User: The target is a response regulatory domain-containing protein from an Omnitrophica bacterium.

Target sequence: MKKKILVIDDESLMVDMLKRALDSSDVEVAGVTDPEEALRYASQNDIDLVITDIMMPKILGTKLFFELKKMDPFVQVIIITGYPTLQNIVEMLESGASDFILKPFDIINLRSIVNETFSRINRWRALRNQWLAHKKNIK

Starting binder: LEKLIEKAKKEAEEEAEKMKKFFKNLIDAYVKVAVGEVDGENYVIANIYVGIKGKPESDELFMTLVFEEN

The two are predicted to dock like this:
């Protein structure tokens, strides 16, 4: 089954670049430039990983993060940021970001972080599936 | 708001404890809570991290529960 990424960036050139860099036989990449379009897409499709910069500087103050996590508690979010302060990075990770990418970035580093995230998703997938099956059996 | 935080902690910690028991204490699970605000309304998230017992480097964000008033 293909791994599914949603890229969200208000710059269409960035969306196009990320899609080309990440799309492969094993990975399907969708891209949007608008948070409301992202939420519509997420309501109609399963998504493993969201990559976006539009949750900065406060992830917990964005409707996008709030709604994505309501739809899928397991969705992973990678934040792209051009203004990394130690405090901003700590707040992103404590708010529930899975990882972050610093602008400017190269494609090798982008792919490396994405591959690490999918390895973590795959590692815990069996635990997730067993836990969800168990929860359906308890009342 | 404080009631919502306590609800989030209680429910998420209960889920984490149930997970640990279900997996026969082979995993660790713990909760971190944070407060957010969207459109002037507060909400609370509870992030549940899981890891392999005895391997703290294995701790990873497993799921996020969202709590809102209403």

Reply: All structures and effects of sequence changes here are computed predictions, not measurements.

User: How is binding affected by the binder changes I27->V, E37->T, V38->I and V66->I? On the target, I27 touches L127, E37 hydrogen-bonds backbone to backbone with L60, V38 touches K63 and F66, and V66 touches F66, K69 and K70.

Reply: Very negatively, in the prediction, so the parent sequence stays. T37 loses the backbone bond and I66 leaves target F66. Small substitutions together may shift how the strands sit.

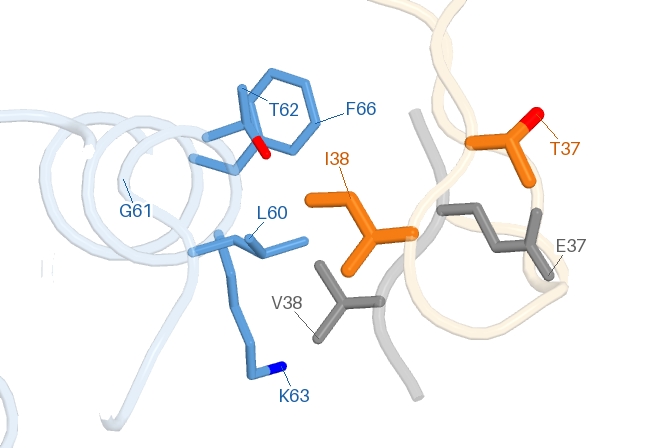
V38->I and E37->T near target L60, K63 and F66, with old side chains gray, new ones orange and target residues blue. In every panel, a dashed line is a polar contact in that particular model; the description keeps to bonds found in a majority of the models.

User: Claim: the M19->K, V38->Q, L61->N variant binds better than the parent sequence. The old residues rest on target W131, K63/F66 and G96, respectively. Agree or disagree?

Reply: Disagree; predicted binding is far worse. No reliable bound arrangement emerges, perhaps because nonpolar contact residues all turn polar.

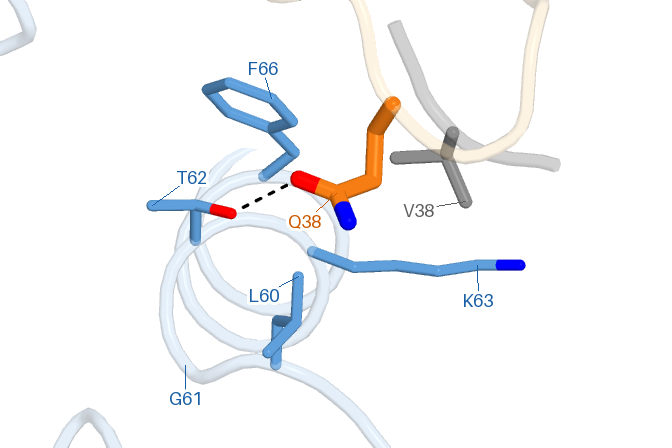
V38->Q near target K63 and F66.

User: Would N47->T, M63->D and V66->L compromise the binder's hold? N47 bonds to the target's S95 backbone, M63 covers its P73 and F74, and V66 its F66, K69 and K70.

Reply: Yes, likely severely. The model cannot place this binder confidently. Burying aspartate against proline and phenylalanine could be costly, though no change is isolated.

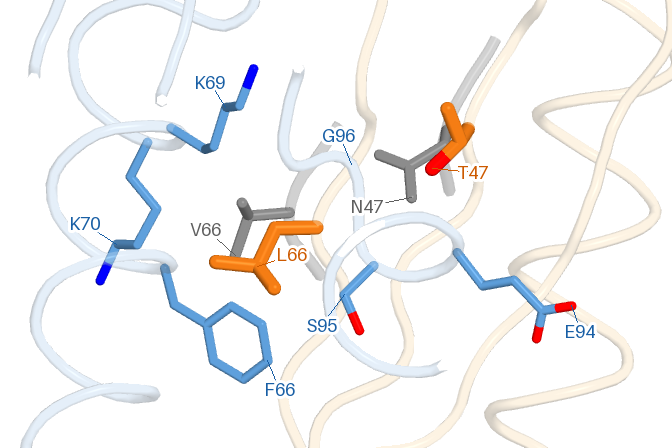
V66->L and N47->T near target F66, K69, K70 and S95.

User: What do I45->N, T64->N and E68->D do to binding? I45 touches target L60 and S95, T64 bonds to target K69 and the P73 backbone, and E68 pairs with target K70.

Reply: They weaken it, as modelled. N64 and D68 preserve those interactions, while N45 trades its packing for a hydrogen bond to the target's S95 backbone. The lost nonpolar contact is a plausible cause.

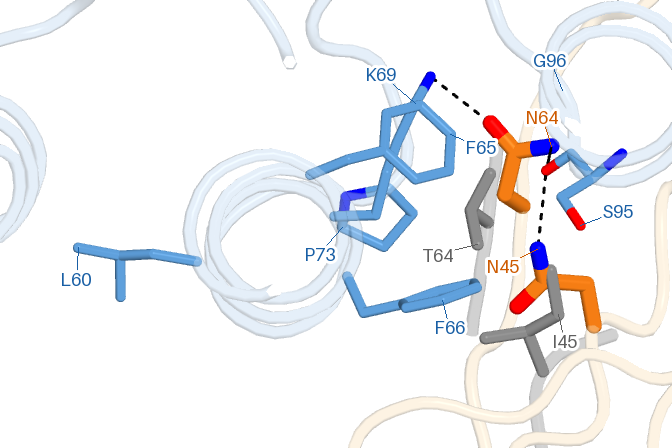
T64->N and I45->N near target L60, K69, P73 and S95.

User: Claim: K18->E, V33->L, Y43->M and D59->S improve on the parent sequence. K18 touches target W131, Y43 touches target L60 and F66 and bonds to L60's backbone, and V33 and D59 make no steady contact. Agree?

Reply: Agree, it is predicted to bind better, and this variant becomes the parent sequence. E18 stays on target W131, hydrogen-bonds to H134 and forms a salt bridge with K135, which binder E15 gives up. M43 keeps only target F66. An acid probably suits K135's neighborhood better than lysine, though the changes share the credit.

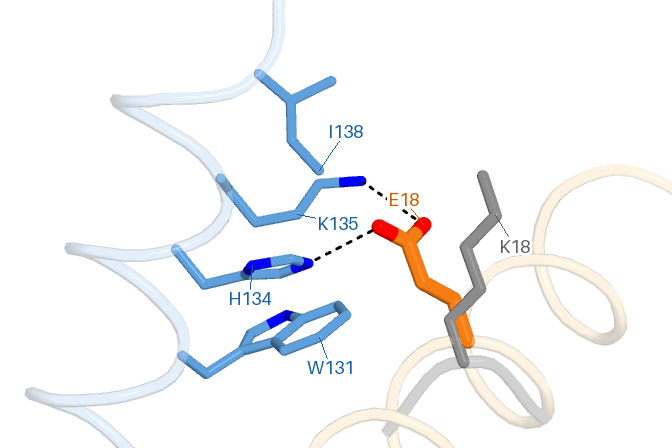
K18->E near target W131, H134 and K135.

User: Would F23->D, V35->F and L61->R loosen the hold? F23 lies against target L127, Q130 and W131, V35 grazes target L60, and L61 sits on target G96.

Reply: Yes, probably. R61 adds hydrogen bonds to the target backbone at L93 and A97, but D23 and F35 make no steady contact, and binder I27 leaves target L127. Losing the ring from that hydrophobic patch likely outweighs the new bonds.

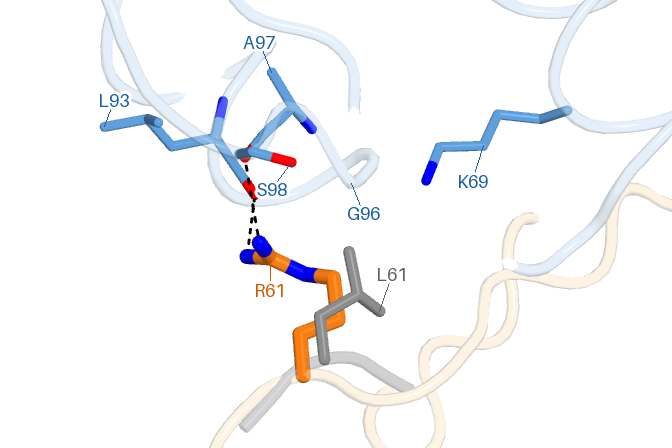
L61->R near target L93, G96 and A97.

User: How does binding respond to E18->Y, I27->M and I45->W? On the target, E18 engages W131, H134 and K135, I27 touches L127, and I45 touches L60, F66 and S95.

Reply: Very badly, by prediction. Y18 keeps only target W131, M27 moves to W124, and W45 reaches F65 and F66. Binder E37 loses its backbone bond. Tryptophan's bulk may displace the strands, compounding E18's lost polar contacts.

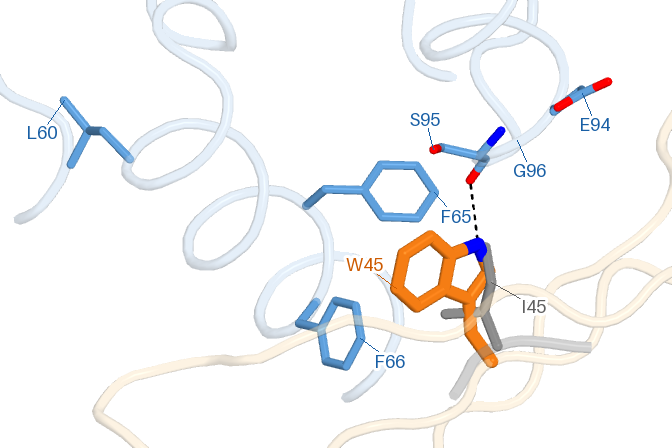
I45->W near target L60, F65, F66 and S95.

User: Claim: E60->I, F62->Y and T64->K make a better binder. On the target, E60 pairs with R120 and R123 and bonds to W124, F62 nestles among F74, W124, L127 and R128, and T64 bonds to K69 and P73. Agree?

Reply: Disagree; it is expected to bind far worse, with no trustworthy placement. Plausibly, isoleucine leaves the arginines unpaired, lysine repels target K69, and tyrosine's hydroxyl fits poorly.

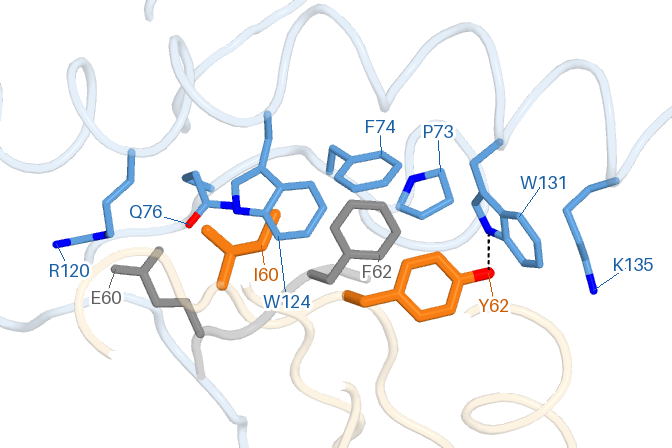
F62->Y and E60->I near target F74, R120 and W124.

User: Would E15->R, F22->M, E60->R and F62->G compromise the hold? E15 bonds to target W131, and F22 touches target Q130, W131 and H134. E60 meets the target's arginines, and F62 its F74/W124 pocket.

Reply: Yes, likely by a lot. R15 loses the hydrogen bond and M22 keeps only target Q130. R60 pairs with target E116 but crowds the positive R120, while G62 offers just a backbone bond to target Q76. Repulsion and an emptied pocket probably both contribute.

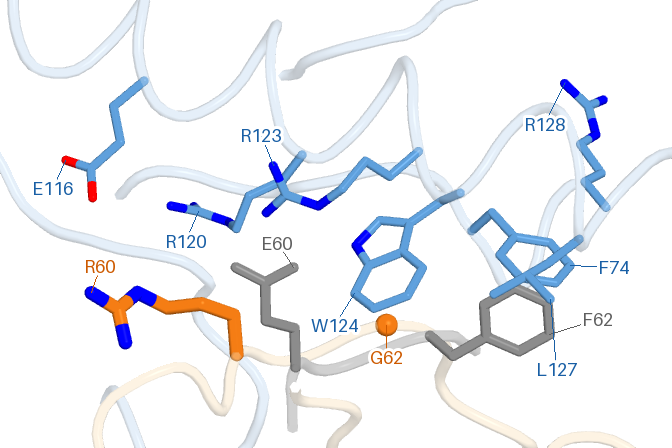
F62->G and E60->R near target F74, E116, R120 and W124.

User: How is binding affected by E15->Q, E18->R, L61->N and M63->Y? On the target, both glutamates touch W131, E18 also engages H134 and K135, L61 touches G96, and M63 touches P73 and F74.

Reply: Very negatively, the prediction says. Q15 holds target W131, and N61 and Y63 gain hydrogen bonds to target G96 and K135. R18, however, only brushes W131. As with the original lysine, positive charge here seems ill suited to K135.

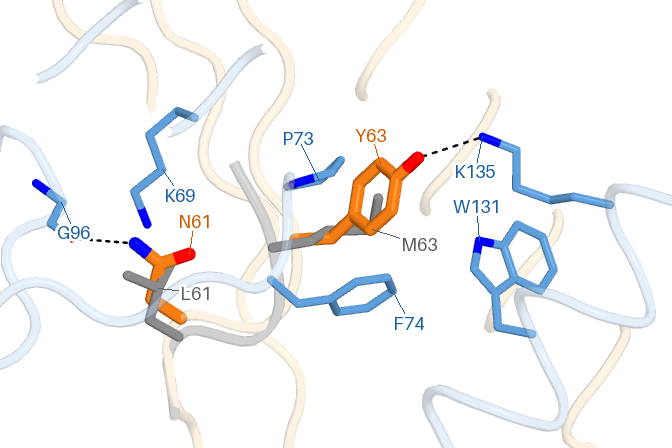
M63->Y and L61->N near target P73, F74, G96 and K135.

User: Claim: F23->Y, G51->E and E68->Q beat the parent sequence. F23 touches target L127, Q130 and W131, G51 skims target W124, and E68 pairs with target K70. Agree?

Reply: Disagree; modelled binding is worse. Y23 bonds to the target backbone at L127 and W131 but packs only against L127. E51 finds no steady partner, and Q68 reduces the salt bridge to a hydrogen bond. Thinner packing and weaker charge pairing could each matter.

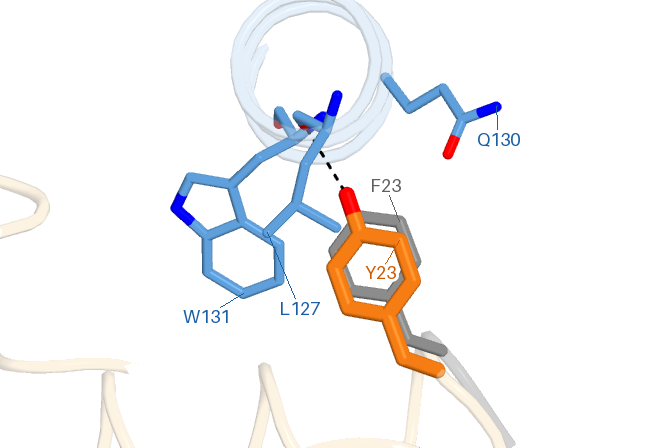
F23->Y near target L127, Q130 and W131.

User: Would V38->D, F62->V, M63->E and E68->Q weaken the hold? On the target, V38 touches G61, K63 and F66, F62 fills its pocket, M63 covers P73 and F74, and E68 pairs with K70.

Reply: Yes, that is the prediction. D38 lands near the target's like-charged E67, and V62 no longer reaches target L127 or R128. E63 keeps its packing and Q68 hydrogen-bonds to K70. Repulsion and an underfilled pocket are reasonable suspects.

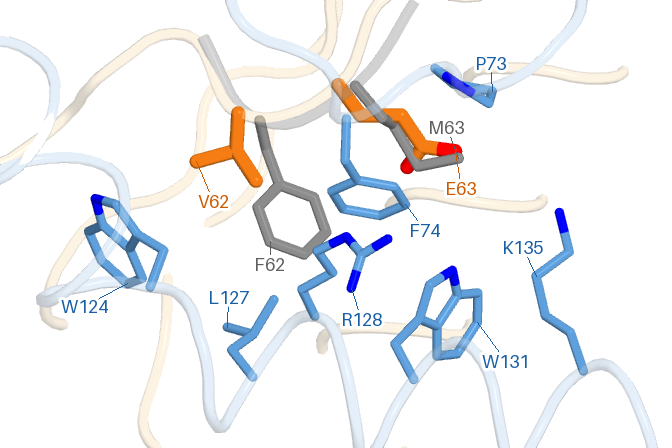
F62->V and M63->E near target P73, F74, W124 and L127.

User: What happens to binding with F23->L, G36->V, G51->V and T64->I? On the target, F23 touches L127, Q130 and W131, G36 grazes L60 and F66, G51 grazes W124, and T64 bonds to K69 and P73.

Reply: It is predicted to fall sharply. V36 gains packing against target F66, but L23 keeps only L127 and V51 has no steady contact. I64 retains the backbone bond but cannot hydrogen-bond to target K69. The lost ring and hydroxyl may both count.

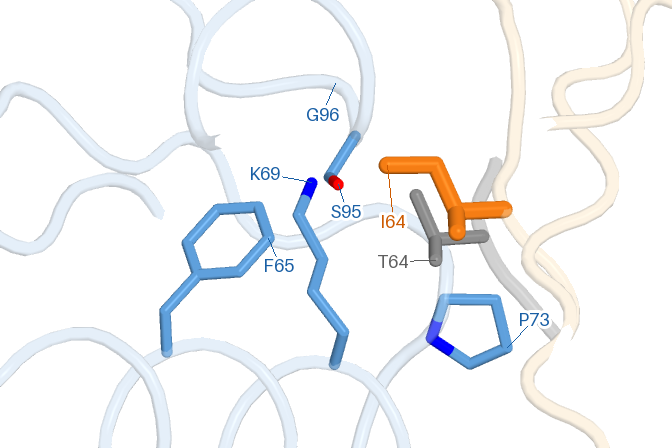
T64->I near target K69, P73 and G96.

User: Claim: E15->F, E37->R and E68->Q strengthen binding. E15 bonds to target W131, E37 to the target's L60 backbone, and E68 pairs with target K70. Agree?

Reply: Disagree; computed binding is weaker. R37 preserves the backbone bond. F15 touches target W131 without a hydrogen bond, and Q68 bonds to K70 without a charge. Removing acids from these lysine-bearing patches may explain it.

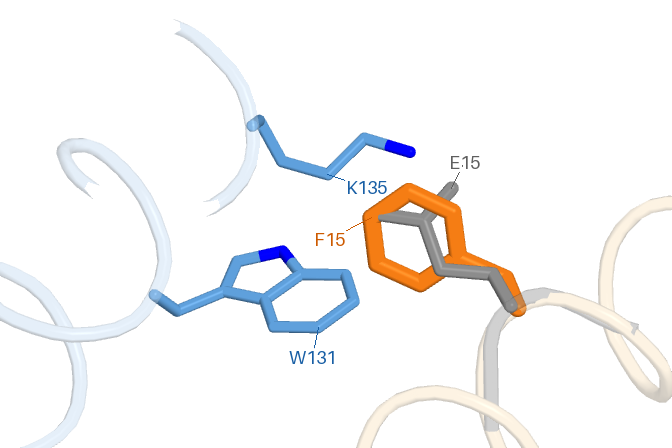
E15->F near target W131 and K135.

User: Would F22->Y, F62->S, T64->E and E68->V compromise the hold? On the target, F22 touches Q130, W131 and H134, F62 fills its pocket, T64 bonds to K69 and P73, and E68 pairs with K70.

Reply: Yes, likely a great deal. Y22 adds a bond to target Q130 and E64 pairs with K69, but the backbone bond to P73 disappears. S62 touches only target W124, and V68 hardly reaches K70. The new polar contacts apparently cannot offset those losses.

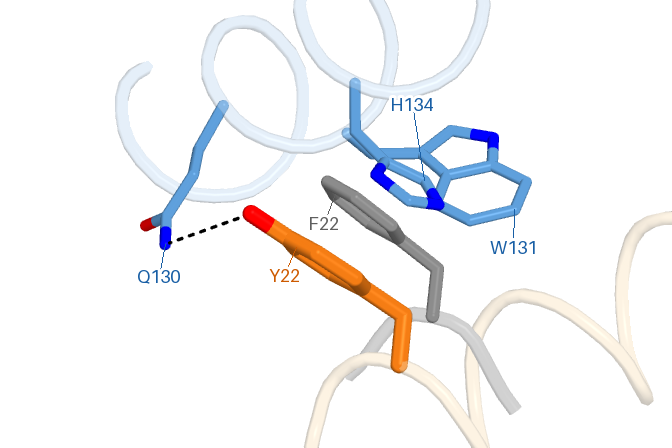
F22->Y near target Q130, W131 and H134.

User: How is binding affected by M19->N, F23->N, L61->T and F62->M? M19 and F23 lean on target W131, F23 and F62 share target L127, and L61 touches target G96.

Reply: Very negatively, as predicted, with no dependable bound structure. Stripping both rings and adding polar groups probably dismantles the hydrophobic center of the interface.

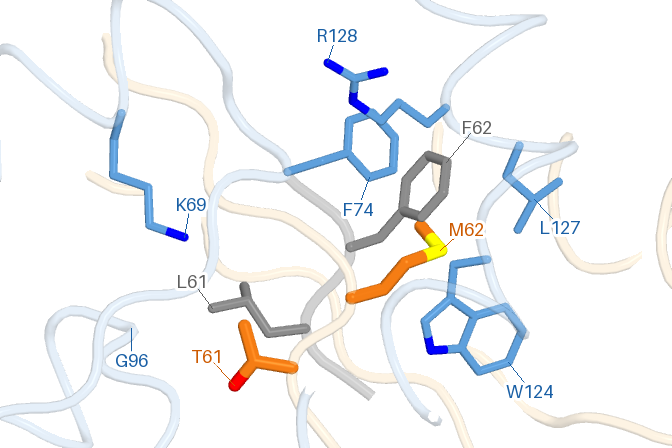
F62->M and L61->T near target F74, G96, W124 and L127.

User: Claim: E15->L, G51->H and E68->Q outperform the parent sequence. E15 bonds to target W131, G51 skims target W124, and E68 pairs with target K70. Agree?

Reply: Disagree; it should bind worse, by prediction. L15 only packs against target W131, H51 still just skims W124, and Q68 hydrogen-bonds to K70. Binder E60 also loses its salt bridge to target R120. Every variant carrying Q68 falls behind, suggesting the charge matters, though other changes always accompany it.

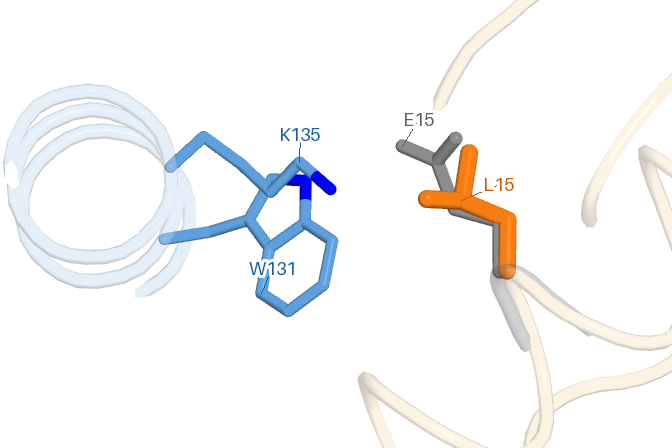
E15->L near target W131 and K135.

User: Would G36->R, M43->Y and E68->D compromise the hold? G36 grazes target L60 and F66, M43 touches target F66, and E68 pairs with target K70.

Reply: Unlikely; the hold is predicted to tighten, making this the parent sequence. R36 lies against target F66 and E91, forms a salt bridge with E94, and hydrogen-bonds to S95 and the E91 backbone. Y43 stays on F66, and D68 keeps K70 despite the target's nearby E67. Binder E37 loses its backbone bond, while E15 regains target K135. Arginine reaching an acidic patch is the likeliest gain, though it is not tested alone.

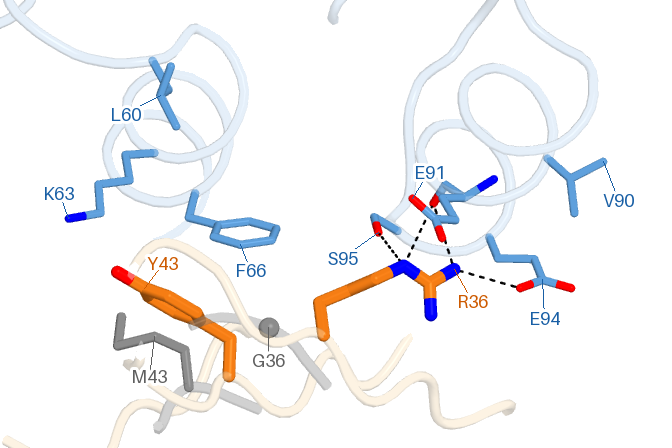
G36->R and M43->Y near target F66, E91, E94 and S95.

User: Which design is best overall?

Reply: That last variant, predicted to bind far better than the start, with a confidently modelled interface. It carries K18->E, V33->L, G36->R, D59->S and E68->D, with position 43 back to tyrosine.

Final binder: LEKLIEKAKKEAEEEAEEMKKFFKNLIDAYVKLAVREVDGENYVIANIYVGIKGKPESSELFMTLVFDEN

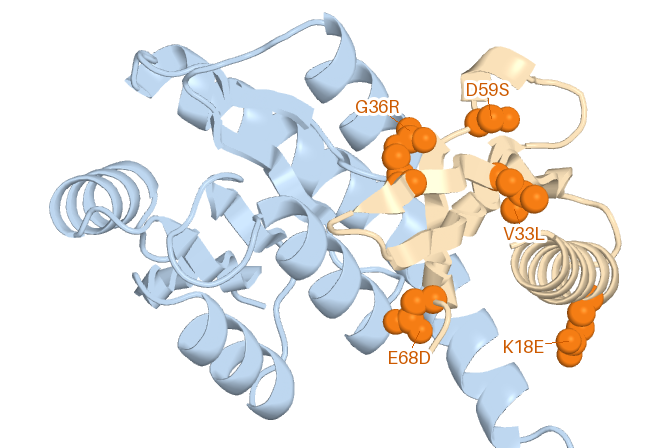
The final complex, target pale blue and binder pale orange, with side chains that differ from the start as orange spheres.

User: What does this target want from a binder?

Reply: Since the changes come in groups, preferences at single positions are inferences. The predictions favor a hydrophobic center: binder F62 among target F74, W124, L127 and R128, with M19, F22 and F23 around target W131. Binder I45, L61, M63 and V66 add nonpolar packing along the strands, and T64 bonds to the target's P73 backbone.

Around that center, they favor complementary charges: acids at binder 15 and 18 for target K135, at 60 for R120 and R123, and at 68 for K70, plus arginine at 36 for E94. They disfavor shrinking the rings at 23 and 62, making the packing residues polar, putting tryptophan at 45, and neutralizing or reversing those acids.